The target was a gamma carbonic anhydrase family protein from Aquirhabdus.

Target sequence: MLYCFEEYCPTTTVDSAETAWEGWVADSAAVIGQVRLGQSVSVWFGAVIRGDNALIEIGDFSNIQENSVLHTDAGITLSIGQYVTVGHQVTLHGCQIGDNSLIGINAVILNHAVIGKNCIIGANALIPERMVIPDNSIVMGSPGKIVKPASEAVEAMIRMSALHYAEHCKRFKTGLRIHTFE

Starting binder: MSLFEEYLQAMIELFKEVVDEWFDDGMNEDDLRLLEFLRGRMKEEFGVSDEEIESYIEEVKESR

Predicted complex (target, then binder):
């Protein structure tokens, strides 16, 4: 569901009447207030994106998977680049995530943390406030530790993940229907 | 090839690369953690069996 809060409604980055927004927001997701959704962004079941304090922006071809929570504080833009995969049950709070990065299931990224381009943040990782992860990093653990550089194979895998989810959500857009047992 | 199949092949290629590095790095704990992360994703996202994953490891081992 898309919700306006006071004067703020979610928007898309598609400004032309000739270009349709090709993303998708699952009915059980909540996208609230000052949220900017890029082209072909998908927001999956149970996710909550609450733009009540400051802008939350999500770049083209990014996906926000099941039960993830995106929130921020006043004065702190939460920004997600293009081709980003945010896995299930991730908590993002007031952070910046560079293009073509993958956030593993159940990871937590806190205020003012900066994740570079082409990074993997491992499952259950904790990225503390203000921690800066350079481009092309693989991070594991709680608290997060850079364990090795990300290769071109990492970059390719994450790009394919993003393209897959952008295409896959079209199947949900048209093929999903309510079912009842009698 | 479909996007799903291309995604799977990219995942397999990355997995094999890390297996090769794991052997080169003396089977260290950080490489193993990454391998287990990738293994989990292949099983969850693609339904890849444990037998298939072991075959990828054997392919790398045999190519050395």

All structures and binding outcomes here were computational predictions, and none was measured.

In the first round, putting L3Q, E6R and D30H into the binder sharply lowered predicted affinity. No reliable pose emerged, so the starting design remained the reference. On the binder's first helix, Leu3 had rested against target Leu163, His164 and Glu167, while Glu6 grazed Met160. On its second, Asp30 had formed a salt bridge with target Lys145. Losing that charge pair or the leucine's hydrophobic surface could have contributed.

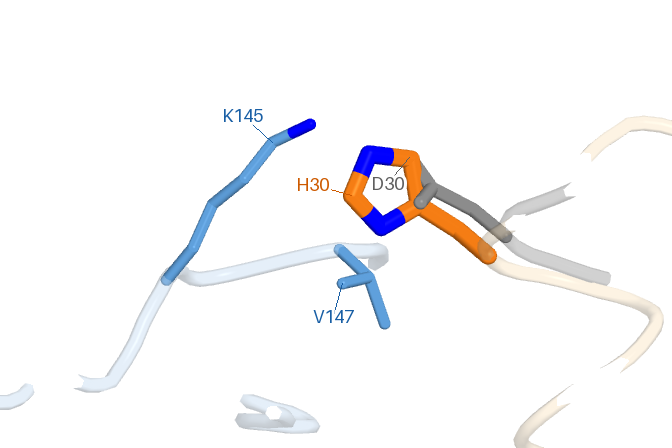
D30H near target Lys145 and Val147, with the variant overlaid on the earlier pose (old side chain gray, new orange, target residues blue). Each close-up shows one of several predicted models, with close polar atoms joined by dashes; the text goes by what most predictions agree on, which may be fewer bonds.

With F4Y and R33Q in place, the binder outperformed the reference in prediction and replaced it. Tyr4 lay against target His164 as the phenylalanine had, and Gln33 took over the arginine's packing on target Met140. Removing a positive charge near the target's lysines may have helped, but the unchanged contacts did not explain the gain.

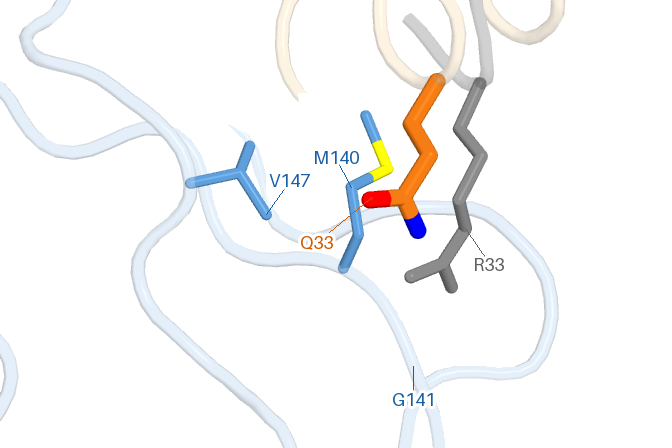
R33Q with target Met140, Gly141 and Val147.

The L14T and E45D changes hurt predicted binding badly. On the first helix, Leu14 had covered target Ala153, Val154 and Met157. Threonine kept the latter two and hydrogen-bonded to the Ala153 backbone, but offered less hydrophobic surface. On the second helix, the shorter Asp45 lost the glutamate's hydrogen bond to target Tyr165. Either loss could have mattered.

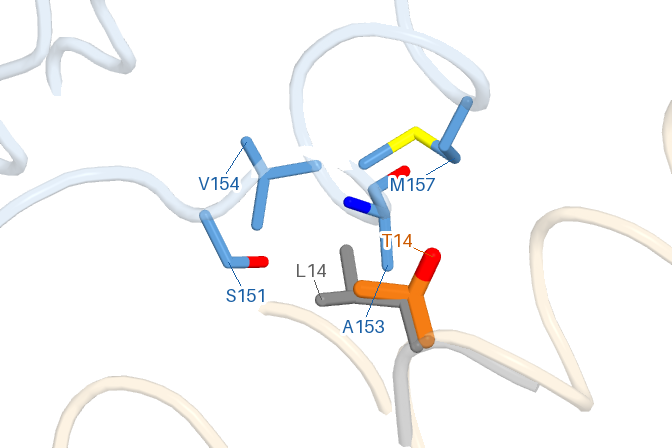
L14T with target Ser151, Ala153, Val154 and Met157.

When Y7F, E21D and F37Y went in, computed affinity fell steeply. Phe7 preserved the tyrosine's packing along the target helix but lost its hydrogen bond to Ser161, while Asp21 kept the salt bridge to target Lys148. Binder Phe37 had sat on target Leu102, Gly104, Ile120, Gly122, Ala123 and Met140. Tyrosine largely left this patch, perhaps because its hydroxyl was hard to bury there, and neighboring Leu34 and Arg41 lost contacts too.

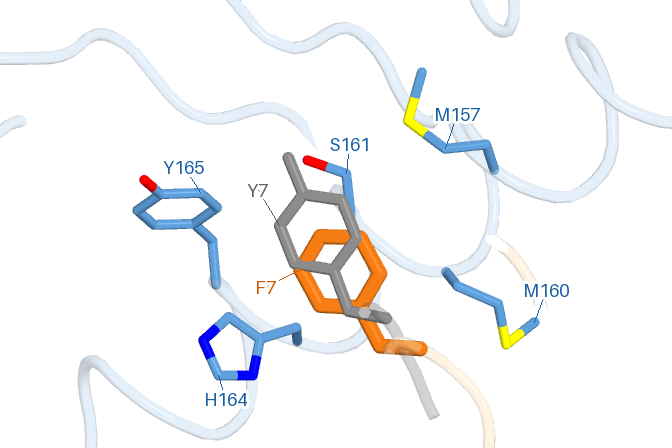
Y7F with target Met157, Met160, Ser161, His164 and Tyr165.

Carrying Y4S, Y7Q and A10Y, the binder was predicted to fall far short of the reference. It had no dependable pose. The substitutions removed both rings that had met target His164 and put a bulky one where Ala10 had fitted against target Met157 and Met160, so lost packing and crowding were both plausible causes.

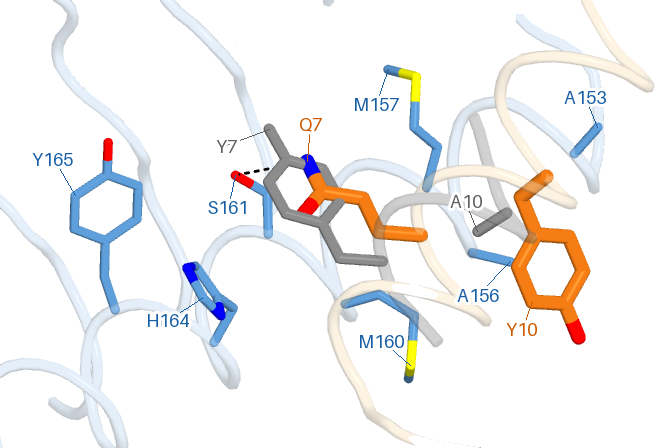
Y7Q and A10Y with target Met157, Met160, Ser161 and His164.

The D30E, F37N and R41K changes greatly weakened modelled binding. Glu30 kept its hold on target Val147 and added Met140, but Asn37 only brushed Ala123, and Lys41 gave up the arginine's packing on Leu102. The binder's Glu45 also lost its hydrogen bond. A small polar amide was probably a poor replacement for a ring on so nonpolar a surface.

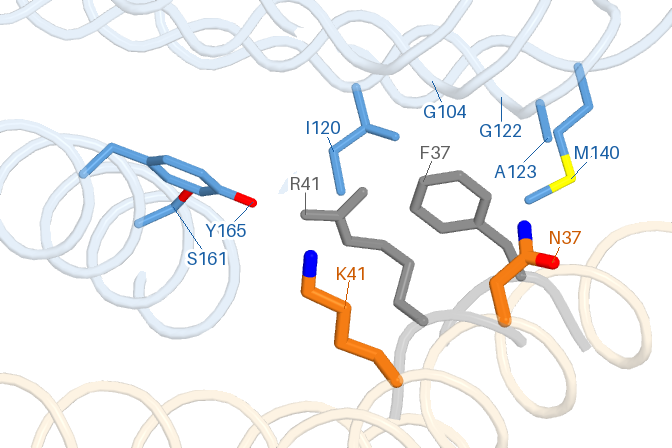
F37N and R41K with target Ile120, Ala123, Met140 and Tyr165.

Introducing V18L, Q33E and F37H brought a large drop in predicted affinity. Leu18, like the valine, only skimmed target Lys148. Glu33 loosened from target Met140, and His37, smaller and more polar than phenylalanine, found no stable partner. Tyr4, Tyr7 and Met11 on the binder's other contacting helix also lost interactions, suggesting a disturbance across the interface.

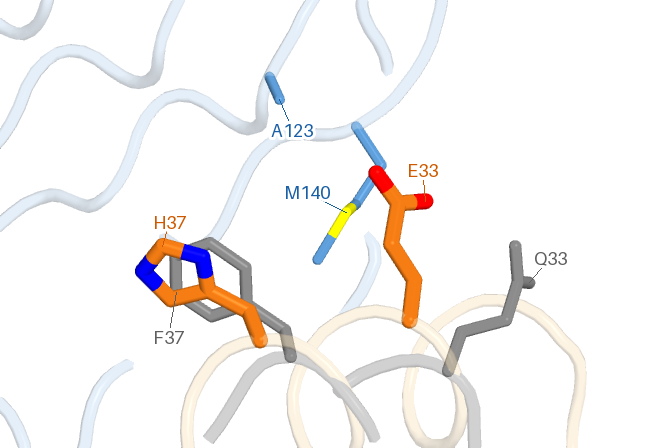
F37H and Q33E with target Ala123 and Met140, the old binder overlaid on the new pose.

With M11L and L34I, the binder roughly matched the reference in prediction, and neither substitution was kept. Leu11 still met target Met157, and Ile34 added Val147 to the leucine's contacts with target Ile138, Met140 and Lys148. Binder Asp25 gained a salt bridge to Lys148, while Phe37 lost touch with Gly104. Both sites appeared to tolerate a similar hydrophobic residue.

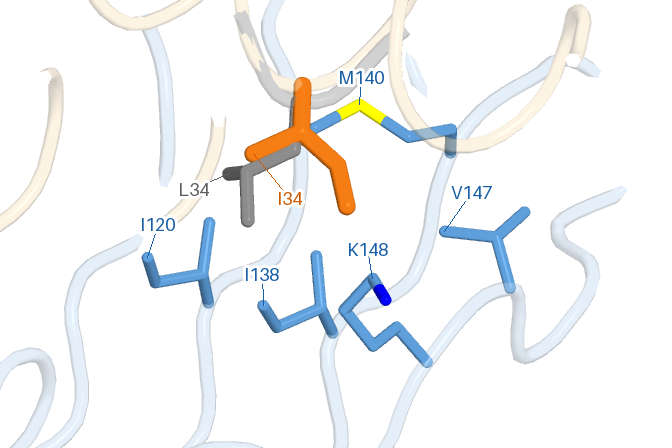
L34I with target Ile138, Met140, Val147 and Lys148.

The Y4T, A10W and E45W changes severely impaired predicted binding. No trustworthy pose was found. Threonine removed the ring beside target His164, and Trp45 replaced the carboxylate that had bonded to target Tyr165. Trp10 may also have been too large for the alanine's place against the target's methionines.

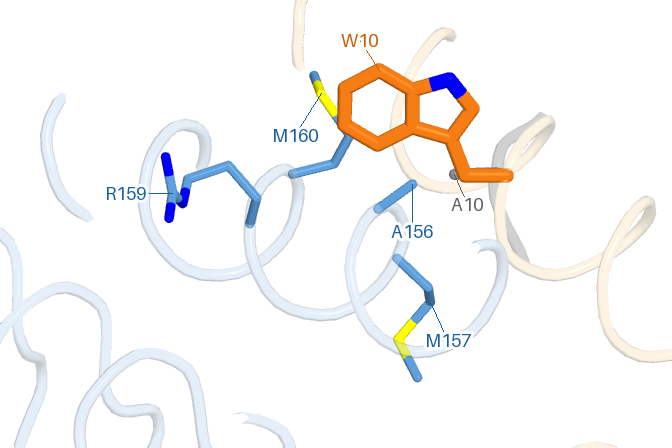
A10W near target Met157 and Met160, with the variant overlaid on the earlier pose.

When E21M and F37W were introduced, expected affinity dropped markedly. Uncharged Met21 could not maintain the salt bridge to target Lys148. Trp37 retained most of the phenylalanine's contacts, losing only target Gly104. The missing charge pair was a plausible cause, although a poorer fit of the larger ring could not be excluded.

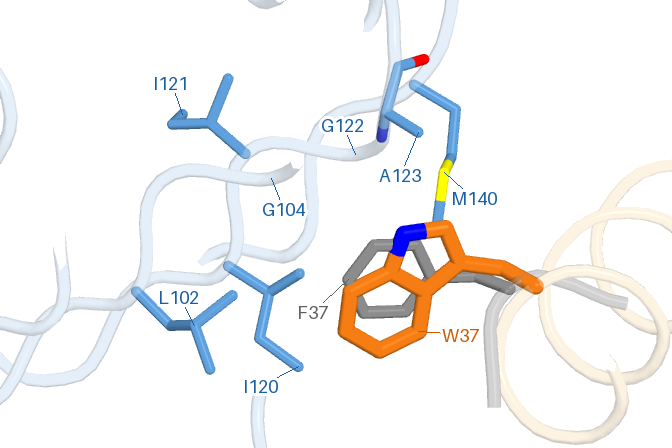
F37W with target Leu102, Gly104, Ile120, Gly122, Ala123 and Met140.

With E6Q, E21D and L34V in place, the binder beat the reference in prediction, and all three were carried forward. Gln6 eased away from target Met160, and Val34 released Met140 while keeping Ile138 and Lys148. Asp21 now packed against Lys148 as well as pairing with its charge. Binder Val18 also closed onto that lysine, and Asp30 regained its bridge to target Lys145. The shorter side chains may have allowed a closer fit, though none was tested alone.

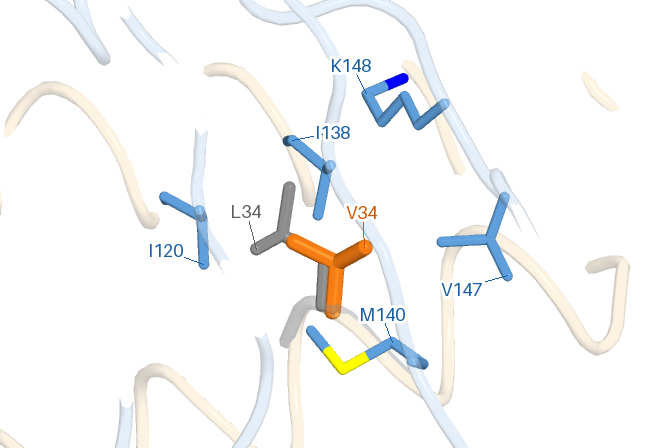
L34V with target Ile138, Met140, Val147 and Lys148.

The A10V and V34E changes were strongly unfavorable for computed binding. The binder had no convincing pose. Glu34 would have put a charge where valine had covered target Ile138, and the branched Val10 may have crowded target Met157 and Met160.

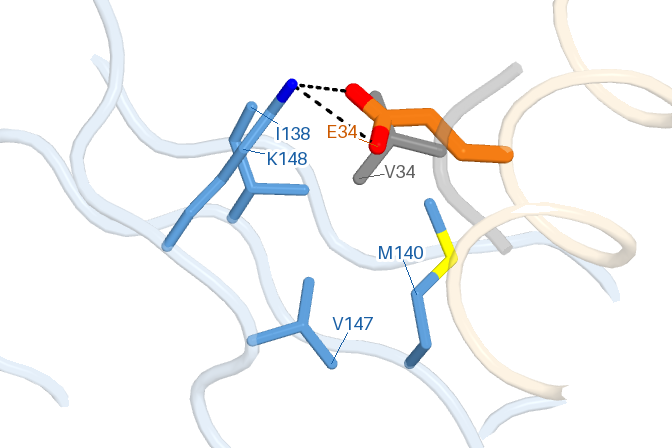
V34E with target Ile138, Met140, Val147 and Lys148.

When L3I and D30N were put in, predicted affinity held about steady, and the reference stayed. Ile3 kept the leucine's contacts with target Leu163, His164 and Glu167, and binder Gln6 settled onto Met160. Asn30 traded the bridge to target Lys145 for a hydrogen bond to the Val147 backbone, which suggested that the charge was dispensable.

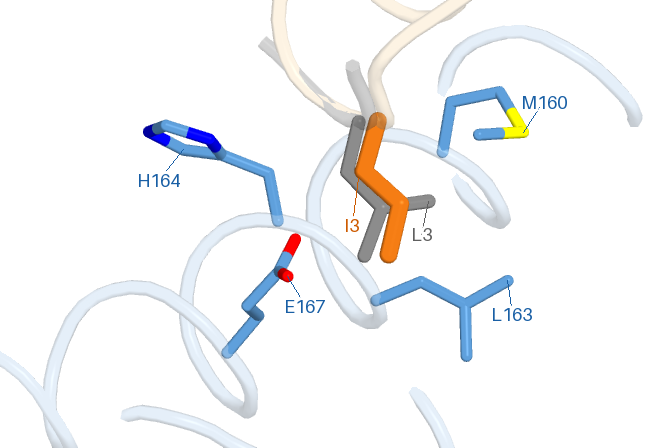
L3I with target Met160, Leu163, His164 and Glu167.

Bearing Q6F, Y7W and F37Y, the binder did far worse than the reference in prediction. Its pose was too uncertain to interpret. Phe6 and Trp7 added bulk near target Met160, Trp7 lacked the hydroxyl that had bonded to Ser161, and Tyr37 again brought a polar group to the nonpolar patch. Any of these might have contributed.

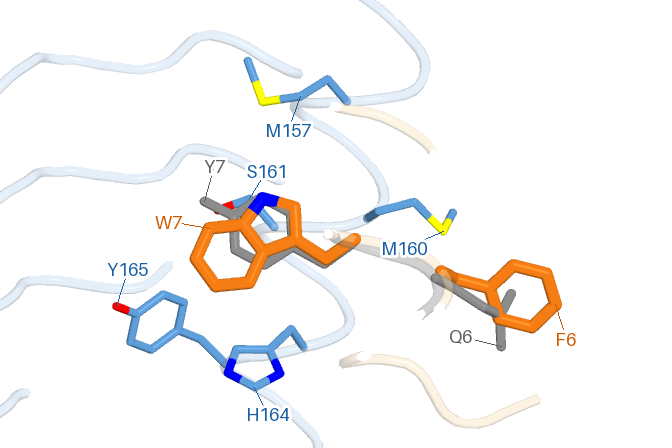
Y7W and Q6F with target Met157, Met160, Ser161 and His164.

The L3I, D30N and Y56L changes were about neutral for modelled binding and were not adopted. Ile3 and Asn30 behaved as before, while position 56, on the binder's third helix, made no lasting contact with either side chain. Binder Glu44 gained a hydrogen bond to target His88 and Glu45 packed against Tyr165, without evident benefit.

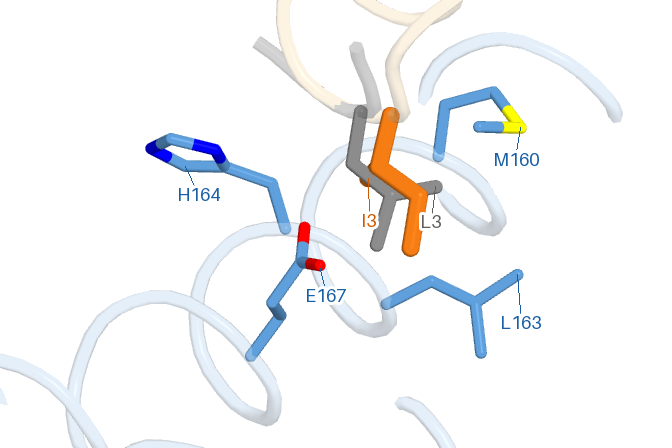
L3I beside target Met160, Leu163, His164 and Glu167.

Adding L3I and E44D left predicted affinity essentially level, so the reference stood. Ile3 again filled the leucine's role. On the second helix, Glu44 had only grazed target Ile105, so there was apparently little to lose when the shorter aspartate fell out of reach.

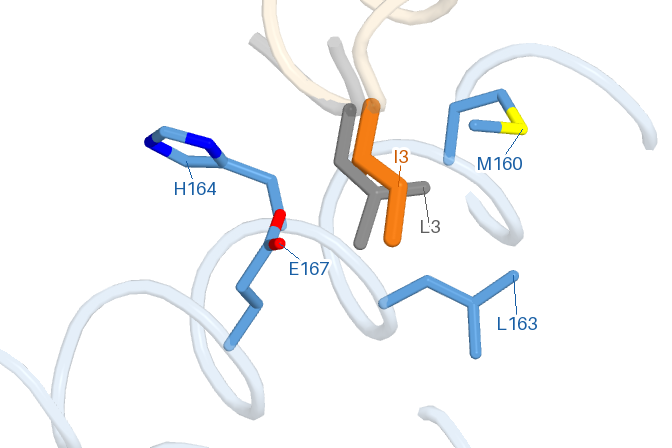
L3I and the target's Met160, Leu163, His164 and Glu167.

With R41L and S55G in place, the binder was predicted to be on a par with the reference, which was retained. Leu41 lost the arginine's packing on target Leu102, suggesting that this contact contributed little. On the third helix, neither serine nor glycine at 55 steadily engaged the target.

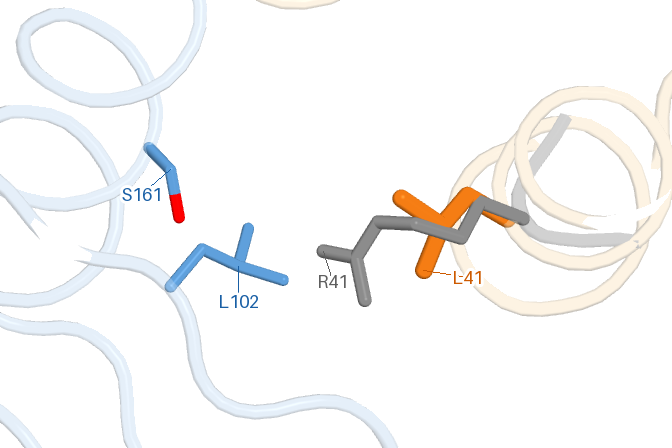
R41L with target Leu102 and Ser161.

The best design was therefore the one from round eleven, combining F4Y, E6Q, E21D, R33Q and L34V. It was predicted to bind far better than the starting binder, with a confidently modelled interface.

Final binder: MSLYEQYLQAMIELFKEVVDDWFDDGMNEDDLQVLEFLRGRMKEEFGVSDEEIESYIEEVKESR

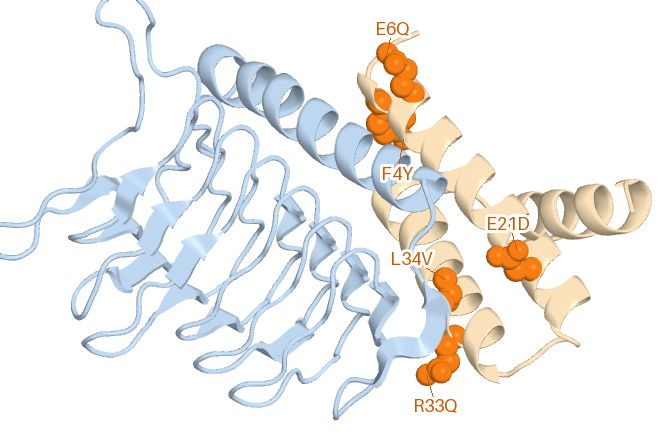
The whole final complex, with the target pale blue, the binder pale orange and side chains differing from the start as orange spheres.

Because substitutions always came in groups, the preferences at each position remained inferences. Against the target helix from Ala153 to Glu167, the predictions favored leucine or isoleucine at binder position 3, an aromatic ring at 4, tyrosine at 7 to bond with Ser161, a small alanine at 10, methionine or leucine at 11, and leucine at 14. Glutamate at 45 supplied the reach to target Tyr165.

On the target's strands, they favored phenylalanine at binder position 37, where every replacement belonged to a much poorer design, supported by an aliphatic residue at 34 and a neutral glutamine at 33. Target Lys148 was best met by carboxylates, as at binder positions 21 and 31, while position 30 accepted aspartate or asparagine. Positions 41, 44, 55 and 56 tolerated some change. The predictions argued against added bulk at 10, polar groups at 14, 34 and 37, and removing the hydroxyl at 7 or the negative charge at 21.